Designing a minibinder against a Cellulomonas DUF2188 protein

The target is a DUF2188 domain-containing protein from Cellulomonas, possibly just one domain of it. Its binding site spans several strands and nearby loops, and the binder is a helical protein of 88 residues.

Target sequence: MSDHPVHTVPGEGRWFNEVAARQIGERYATRDEAVAEGRAEALARHVEHHIHDEHGLVDRTESYTVDQAESCSAVQ

Starting binder: SNEISYQELRKIIKNLPDDEIRFFTQEYLKYMKKINKAKRKGLSKKELKRKIRKYRRELKRNLLNYVRKEMPESKREKMIRKLEKLFQ

The two are predicted to dock like this:
């Protein structure tokens, strides 16, 4: 897939999701809230989800590409 | 720390066309994957710092090569200056 992955990132005391360096959805007070939205977006788009730490470095990656989407179906 | 944060890179690329953003972010993710893998290997502090510096140089080289070879000439000088500042 050539679609951009979803990034959950910190900014100005909040957390939000980005695709192609552009914010999607809401800004949240907590990382977990943003991750839940980002996971749903990554599943829907069949792309990877990169979750960043408070310093802006990639902490973990969850994959929802077509081959993996069937095994990871929306449980999270 | 020596690592490049996503926010630092994002500031440079946010107004570029999607295909250029894709290249920069793909290279950044490769860089972060190497760092995270190295952190899991139980290396000494010195060895880990050396690898992180190496991966930082590789990222810089790959991004500058792309700018020089693939980006429109009108964007190159400005983008090279931004990348040099990011990696200084």
């Amino acid at each position: 897939m050539s679609d951009h992955p979803v990034h959950t990132v910190p900014g100005e005391g909040r957390w939000f999701n980005e695709v192609a360096a552009r914010q999607i959805g809401e800004r949240y007070a907590t990382r977990d809230e943003a991750v839940a939205e980002g996971r749903a977006e990554a599943l829907a788009r069949h792309v990877e989800h990169h979750i960043h730490d408070e310093h802006g470095l990639v902490d973990r990656t969850e994959s929802y590409t077509v081959d993996q989407a069937e095994s990871c179906s929306a449980v999270q | 720390s020596n690592e490049i944060s996503y926010q630092e890179l994002r500031k440079i690329i946010k107004n570029l066309p999607d295909d250029e953003i894709r290249f920069f972010t793909q290279e950044y993710l490769k860089y972060m994957k190497k760092i995270n893998k190295a952190k899991r290997k139980g290396l000494s502090k010195k060895e880990l710092k050396r690898k992180i510096r190496k991966y930082r140089r590789e990222l810089k080289r790959n991004l500058l090569n792309y700018v020089r070879k693939e980006m429109p000439e009108s964007k190159r000088e400005k983008m090279i200056r931004k990348l040099e500042k990011l990696f200084q």

Every structure and outcome here is a computed prediction, untested by experiment. In each trial, a script makes one or more swaps in the binder, and the variant is compared with the best design so far.

1. What does I21N do to the starting design? The variant is far inferior by the score. Binder I21, in helix 2, rests against target H4, A20 and A21, whereas with asparagine no reliable pose emerges. A polar amide is probably a poor partner for the alanine methyl groups.

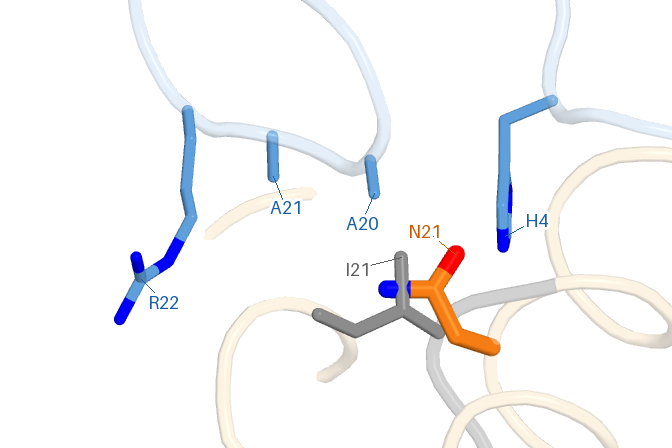
Binder swap I21N beside target H4, A20, A21 and R22, with the old side chain gray, the new one orange and target residues blue. The close-ups each come from a single predicted structure, whose polar contacts are dashed; only those that persist from model to model count as bonds in the text.

2. How do K14L, D18E and R22K fare together? By the score, they are far inferior. Binder K14 only grazes the target, but D18 forms a salt bridge with target R22, and binder R22 touches target S2 and H4. Although D18E and R22K preserve charge, they change its reach. The variant cannot be placed confidently, and no single swap can be blamed.

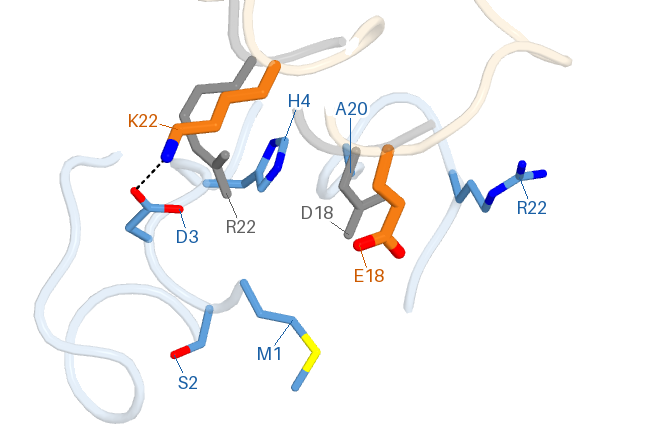
Binder swaps D18E and R22K near target M1, S2, D3, H4, A20 and R22.

3. What follows from R22D with S74E? The pair is far inferior by the score, and its pose is uncertain. Binder R22 hydrogen-bonds to the backbone of target S2, while S74, in helix 4, makes no lasting contact. A short acidic side chain may suit the region near target D3 poorly, though S74E could also contribute.

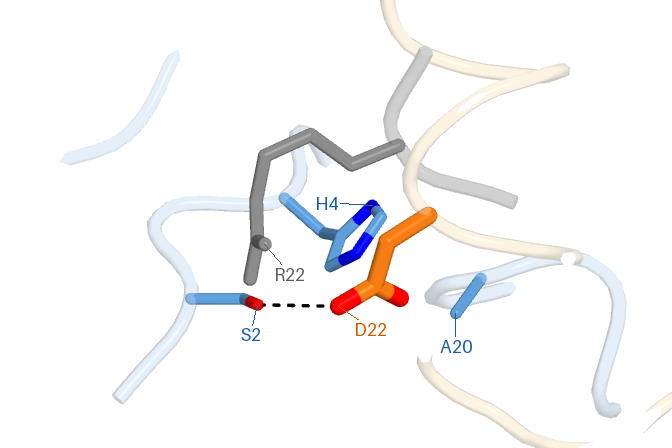
Binder swap R22D with target S2, H4 and A20.

4. Where does T25I leave the design? It is superior by the score and is carried forward. Binder T25, in helix 2, has no consistent target contact, while isoleucine just brushes target H7. Replacing a hydroxyl with more hydrocarbon may suit the edge of the interface or favor the helix, but so light a contact explains little.

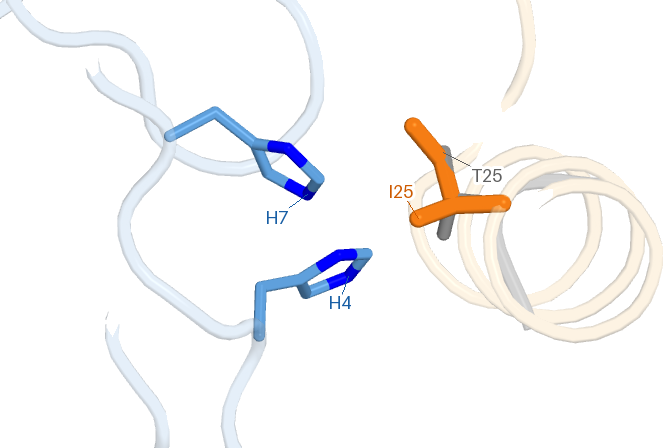
Binder swap T25I with target H4 and H7.

5. What happens with Q7G, R22G and M32F? The score puts this variant far below the best design so far. Binder Q7 hydrogen-bonds to the backbone of target P10, and M32 lies against target L57 and V58. No dependable pose remains. Two glycines could loosen the helices, and a rigid ring may fit less easily than methionine, but these effects are not separated.

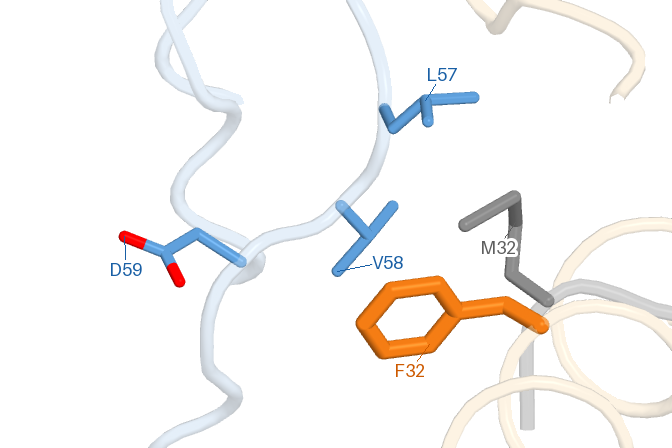
Binder swap M32F with target L57, V58 and D59.

6. How does S5T with Q7I compare? It is inferior by the score. Binder T5 keeps serine's contact with target G56 and adds L57. Binder I7, however, only skims target V9, P10 and G56, and its side chain cannot form glutamine's hydrogen bond to the P10 backbone. That loss is a plausible cause, though neither swap is tested alone.

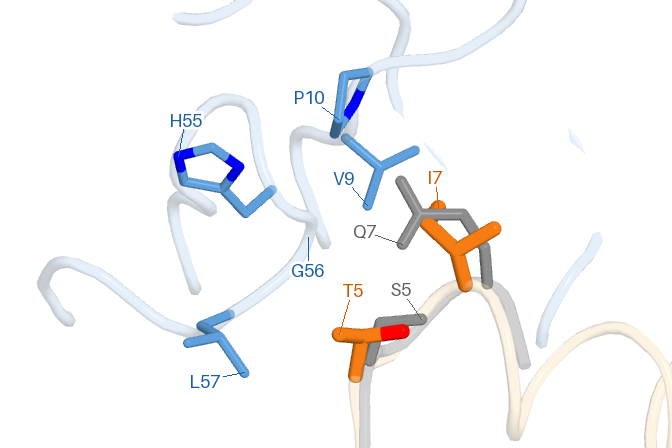
Binder swaps S5T and Q7I with target V9, P10, H55, G56 and L57.

7. What comes of E3D and I21L? The result is far inferior by the score, with no trustworthy placement. Binder E3 leans on target L57, and aspartate is one carbon shorter. Leucine keeps position 21 nonpolar but branches differently, so shape may matter against target H4, A20 and A21. Either swap could be responsible.

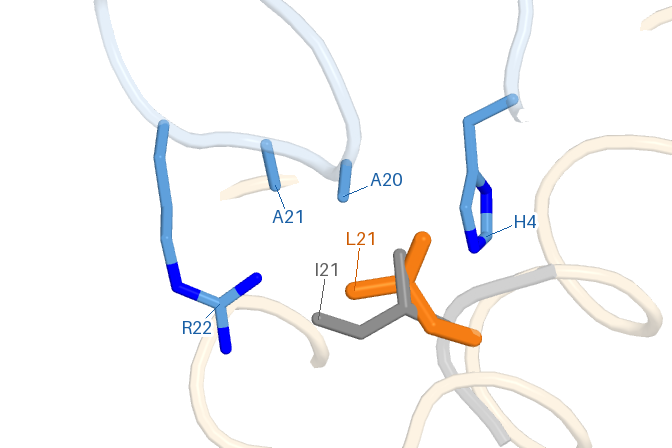
Binder swap I21L with target H4, A20, A21 and R22.

8. What is the effect of R10L, K33S and R40I? Together they are far inferior by the score, and the pose becomes unreliable. Binder R10, in helix 1, forms a salt bridge with target E18 and a hydrogen bond to the backbone of target A21. Leucine's side chain can do neither. Since binder K33 and R40 have no persistent target contacts, R10L is the likeliest cause.

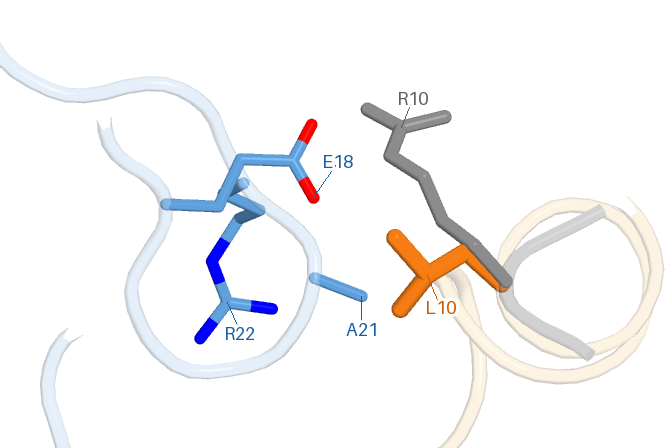
Binder swap R10L, overlaid on the earlier design's pose, with target E18, A21 and R22.

9. How does the binder respond to E3F, S5W and N36V? By the score it is far inferior, and it has no well-defined position. Binder E3 and S5 sit in a loop against target L57 and G56, while N36 hydrogen-bonds to the backbone of target V58. Two large rings may crowd the loop, and valine lacks a side-chain hydrogen-bonding group.

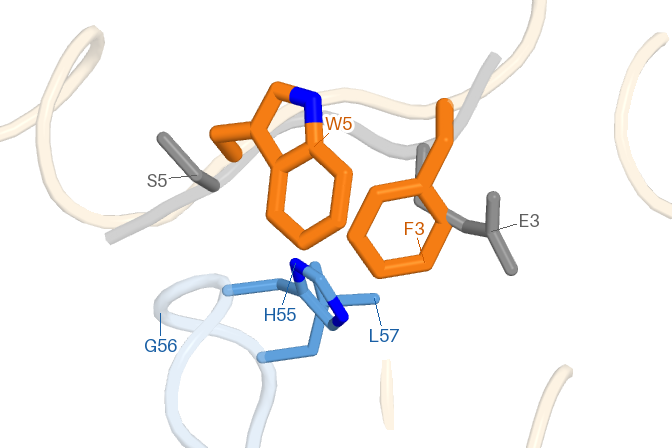
Binder swaps S5W and E3F, overlaid on the earlier design's pose, with target H55, G56 and L57.

10. What about Y6A, Y28M and L29F? This combination is far inferior by the score and yields no reliable complex. Binder Y6 nestles against target H7, V9, E18 and H52 and hydrogen-bonds to E18, so alanine removes both a broad surface and a polar link. Binder Y28 touches the target only lightly, while L29 meets target H7 and H50. Losing the Y6 ring probably matters, but is not isolated.

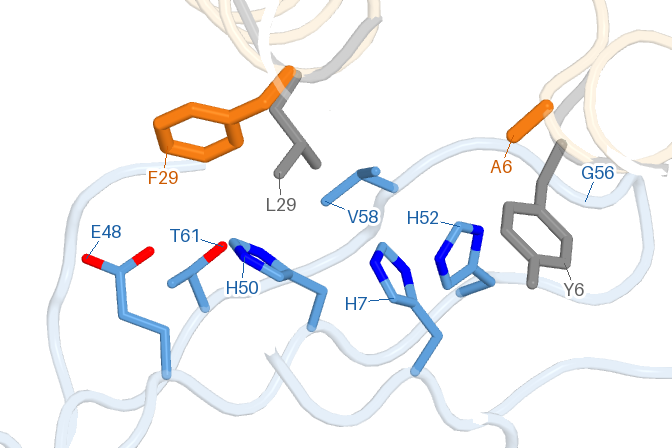
Binder swaps Y6A and L29F, overlaid on the earlier design's pose, with target H7, E48, H50, H52, G56, V58 and T61.

11. Where do Q7H, R10Y and R22S land? They are far inferior by the score, leaving the pose unresolved. All three replace binder residues that hydrogen-bond to the target backbone, at P10, A21 and S2 respectively. The replacements have polar groups but different geometry, and tyrosine offers no positive charge to target E18.

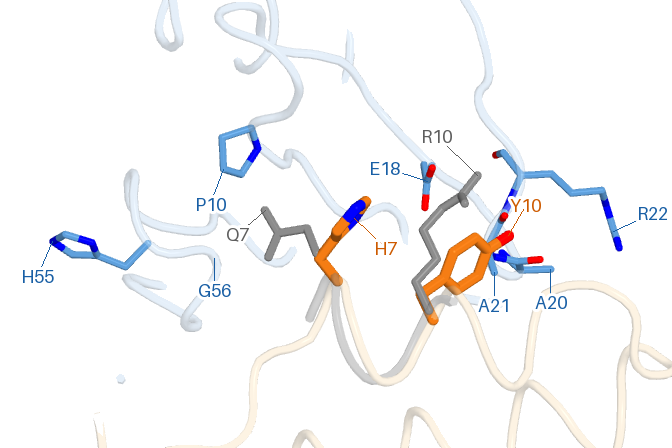
Binder swaps R10Y and Q7H, overlaid on the earlier design's pose, with target P10, E18, A20, A21, R22, H55 and G56.

12. What does K14I do alone? It is far inferior by the score. Binder K14, in helix 1, grazes target A21, and isoleucine makes fuller contact with that residue. The contacts do not explain the drop, which shows that closer packing need not make a better design.

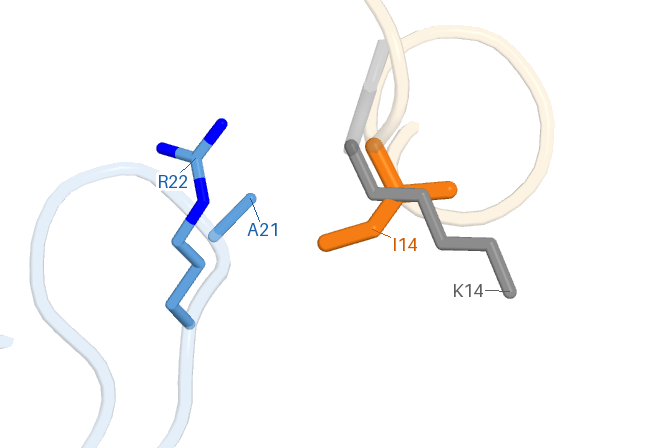
Binder swap K14I with target A21 and R22.

13. How does L29R perform? The score rates it far inferior. Binder L29, in helix 2, presses against the rings of target H7 and H50, and with arginine the binder cannot be placed with confidence. This patch appears to prefer a compact nonpolar side chain to a long charged one.

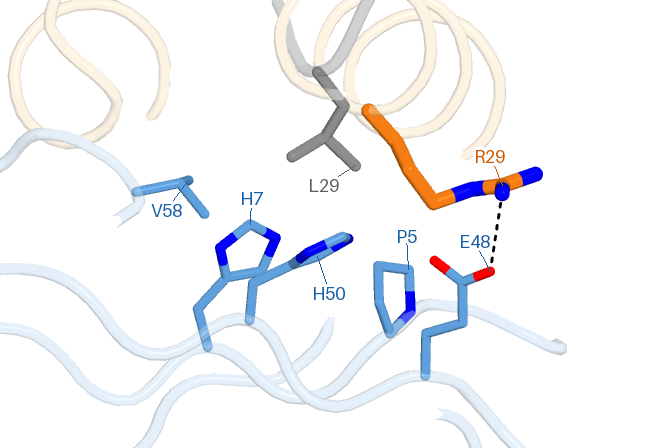
Binder swap L29R with target P5, H7, E48, H50 and V58.

14. What results from S5T, P17N and Y28W? The variant is far superior by the score, and all three swaps are carried forward. Where binder Y28 only brushes the target, tryptophan settles against target H52 and V58. Binder position 5 shifts its contact from target G56 to L57, and loop position 17 still has no regular contact. Elsewhere, binder I13 now meets target A21, while D18 loses its salt bridge with target R22. The larger ring plausibly fills space better, but the credit belongs to the set.

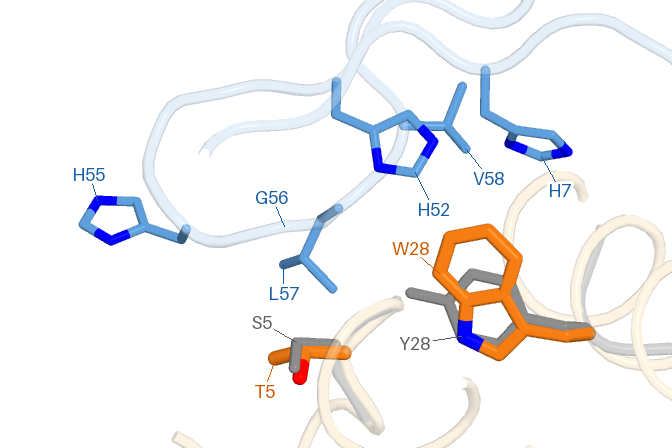
Binder swaps Y28W and S5T with target H7, H52, H55, G56, L57 and V58.

15. What does R22Q bring? It is about level by the score and is not kept. Binder R22 touches target H4 and hydrogen-bonds to the S2 backbone. Glutamine touches both residues and hydrogen-bonds to target H4 and the D3 backbone instead. A positive charge therefore seems unnecessary here.

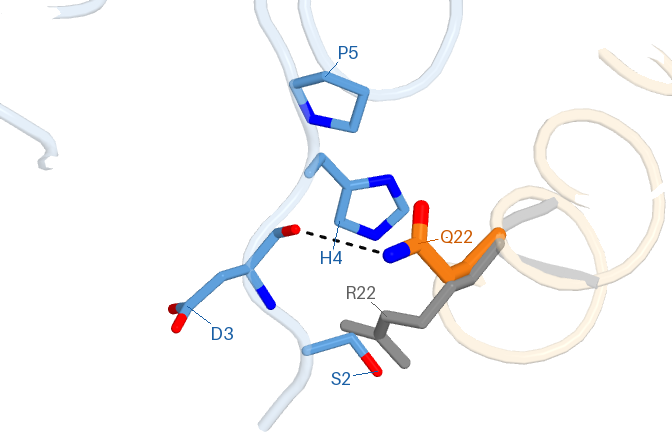
Binder swap R22Q with target S2, D3, H4 and P5.

16. How does I13K turn out? By the score, it is far inferior. Lysine keeps the contact that binder I13, in helix 1, makes with target A21 and adds a hydrogen bond to its backbone. However, binder R10 no longer packs against target A21, nor binder I21 against target H4. The new bond seems to come at the expense of the surrounding fit.

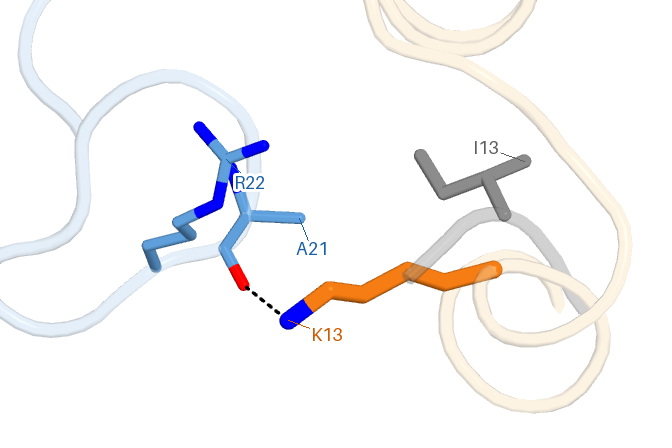
Binder swap I13K with target A21 and R22.

17. What happens when K14I is paired with I35V? The pair is superior by the score and is carried forward. Binder K14 has no stable target contact at this stage, whereas I14 lies against target R22 and hydrogen-bonds to it through the binder backbone. Position 35 has no lasting contact either way. The contrast with trial 12 could reflect I35V or the swaps from trial 14, so isoleucine's value seems to depend on context.

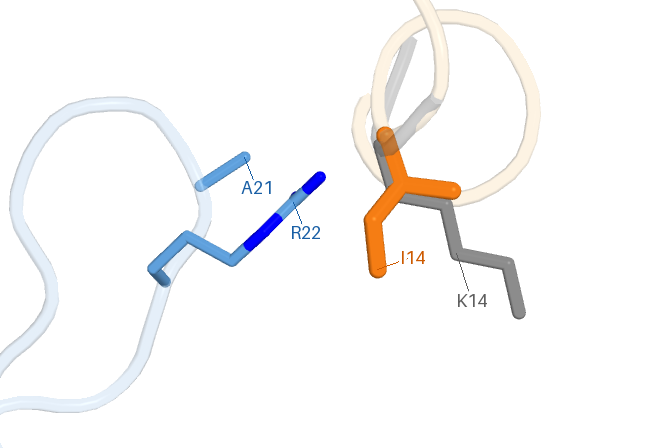
Binder swap K14I with target A21 and R22.

18. How do R10Y and D18A affect the design? They are far inferior by the score, and no pose is dependable. Binder D18 now only skims target M1 and H4, while R10 still pairs with target E18 and bonds to the A21 backbone. As in trials 8 and 11, losing this arginine is a likely cause, though it is never changed alone.

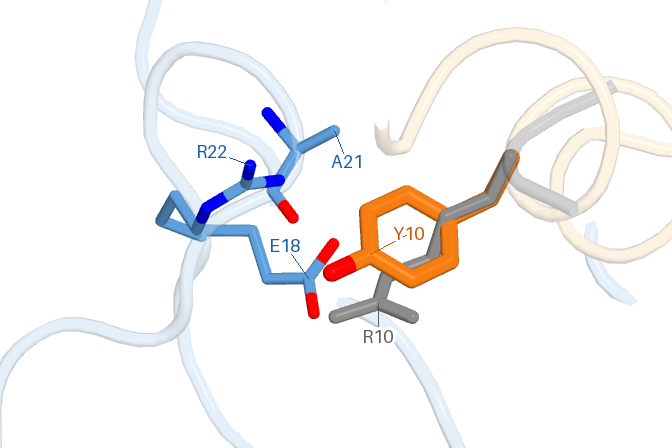
Binder swap R10Y, overlaid on the earlier design's pose, with target E18, A21 and R22.

19. What do R22L, M32Q and R40K do together? The score is about unchanged, and they are not kept. Binder L22 still touches target H4 but gives up arginine's salt bridge with target D3. Binder Q32 retains methionine's contacts with target L57 and V58 and adds a hydrogen bond to the V58 backbone, while position 40 remains without regular contact. Binder D18 gains a backbone hydrogen bond to target H4, and I13 loses target A21. Gains and losses may cancel.

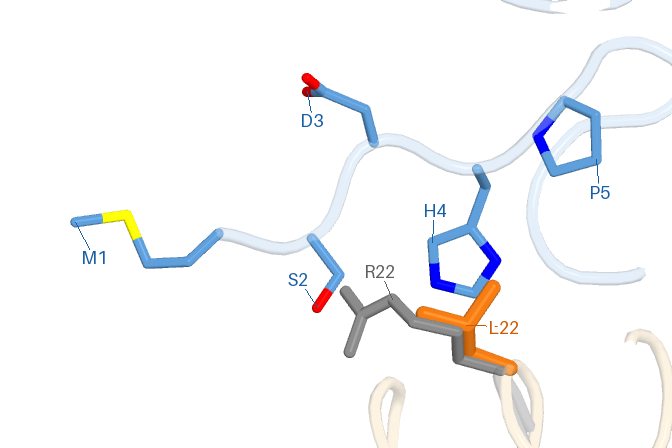
Binder swap R22L with target M1, S2, D3, H4 and P5.

The best design overall comes from trial 17 and carries S5T, K14I, P17N, T25I, Y28W and I35V. It is far superior to the start by the score, with a confidently predicted interface.

Final binder: SNEITYQELRKIIINLNDDEIRFFIQEWLKYMKKVNKAKRKGLSKKELKRKIRKYRRELKRNLLNYVRKEMPESKREKMIRKLEKLFQ

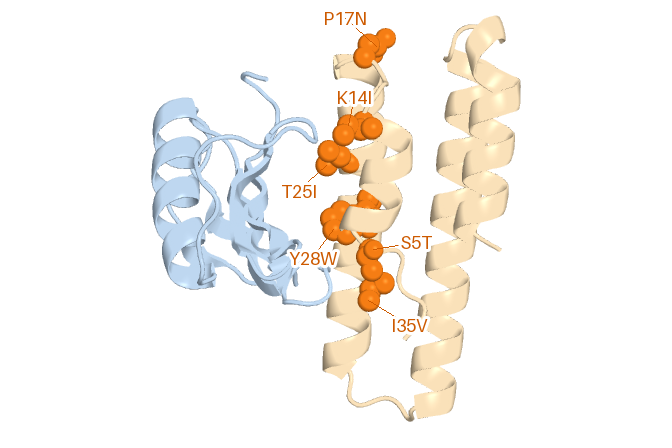
The final complex, with the target pale blue, the binder pale orange and side chains that differ from the start as orange spheres.

The predictions favor a binder that combines a few polar anchors with well-fitted nonpolar surfaces. The anchors are binder Y6 and R10, both bonding to target E18, with Q7 and N36 reaching the backbone of target P10 and V58. The favored nonpolar residues are binder I13 against target A21, I21 against target H4 and A20, W28 against target H52 and V58, and L29 against target H7 and H50. Isoleucine is also favored at binder position 25, and at 14 only in some contexts. Binder E3, T5 and M32 cover target L57.

There is some latitude at binder position 22, which accepts glutamine, while leucine there is tolerated in combination with glutamine at 32. The clearest things to avoid in the binder are asparagine at 21, lysine at 13 and arginine at 29. Combined swaps also argue, less directly, against removing Y6 or R10, putting glycine in the helices, or placing large rings at positions 3 and 5.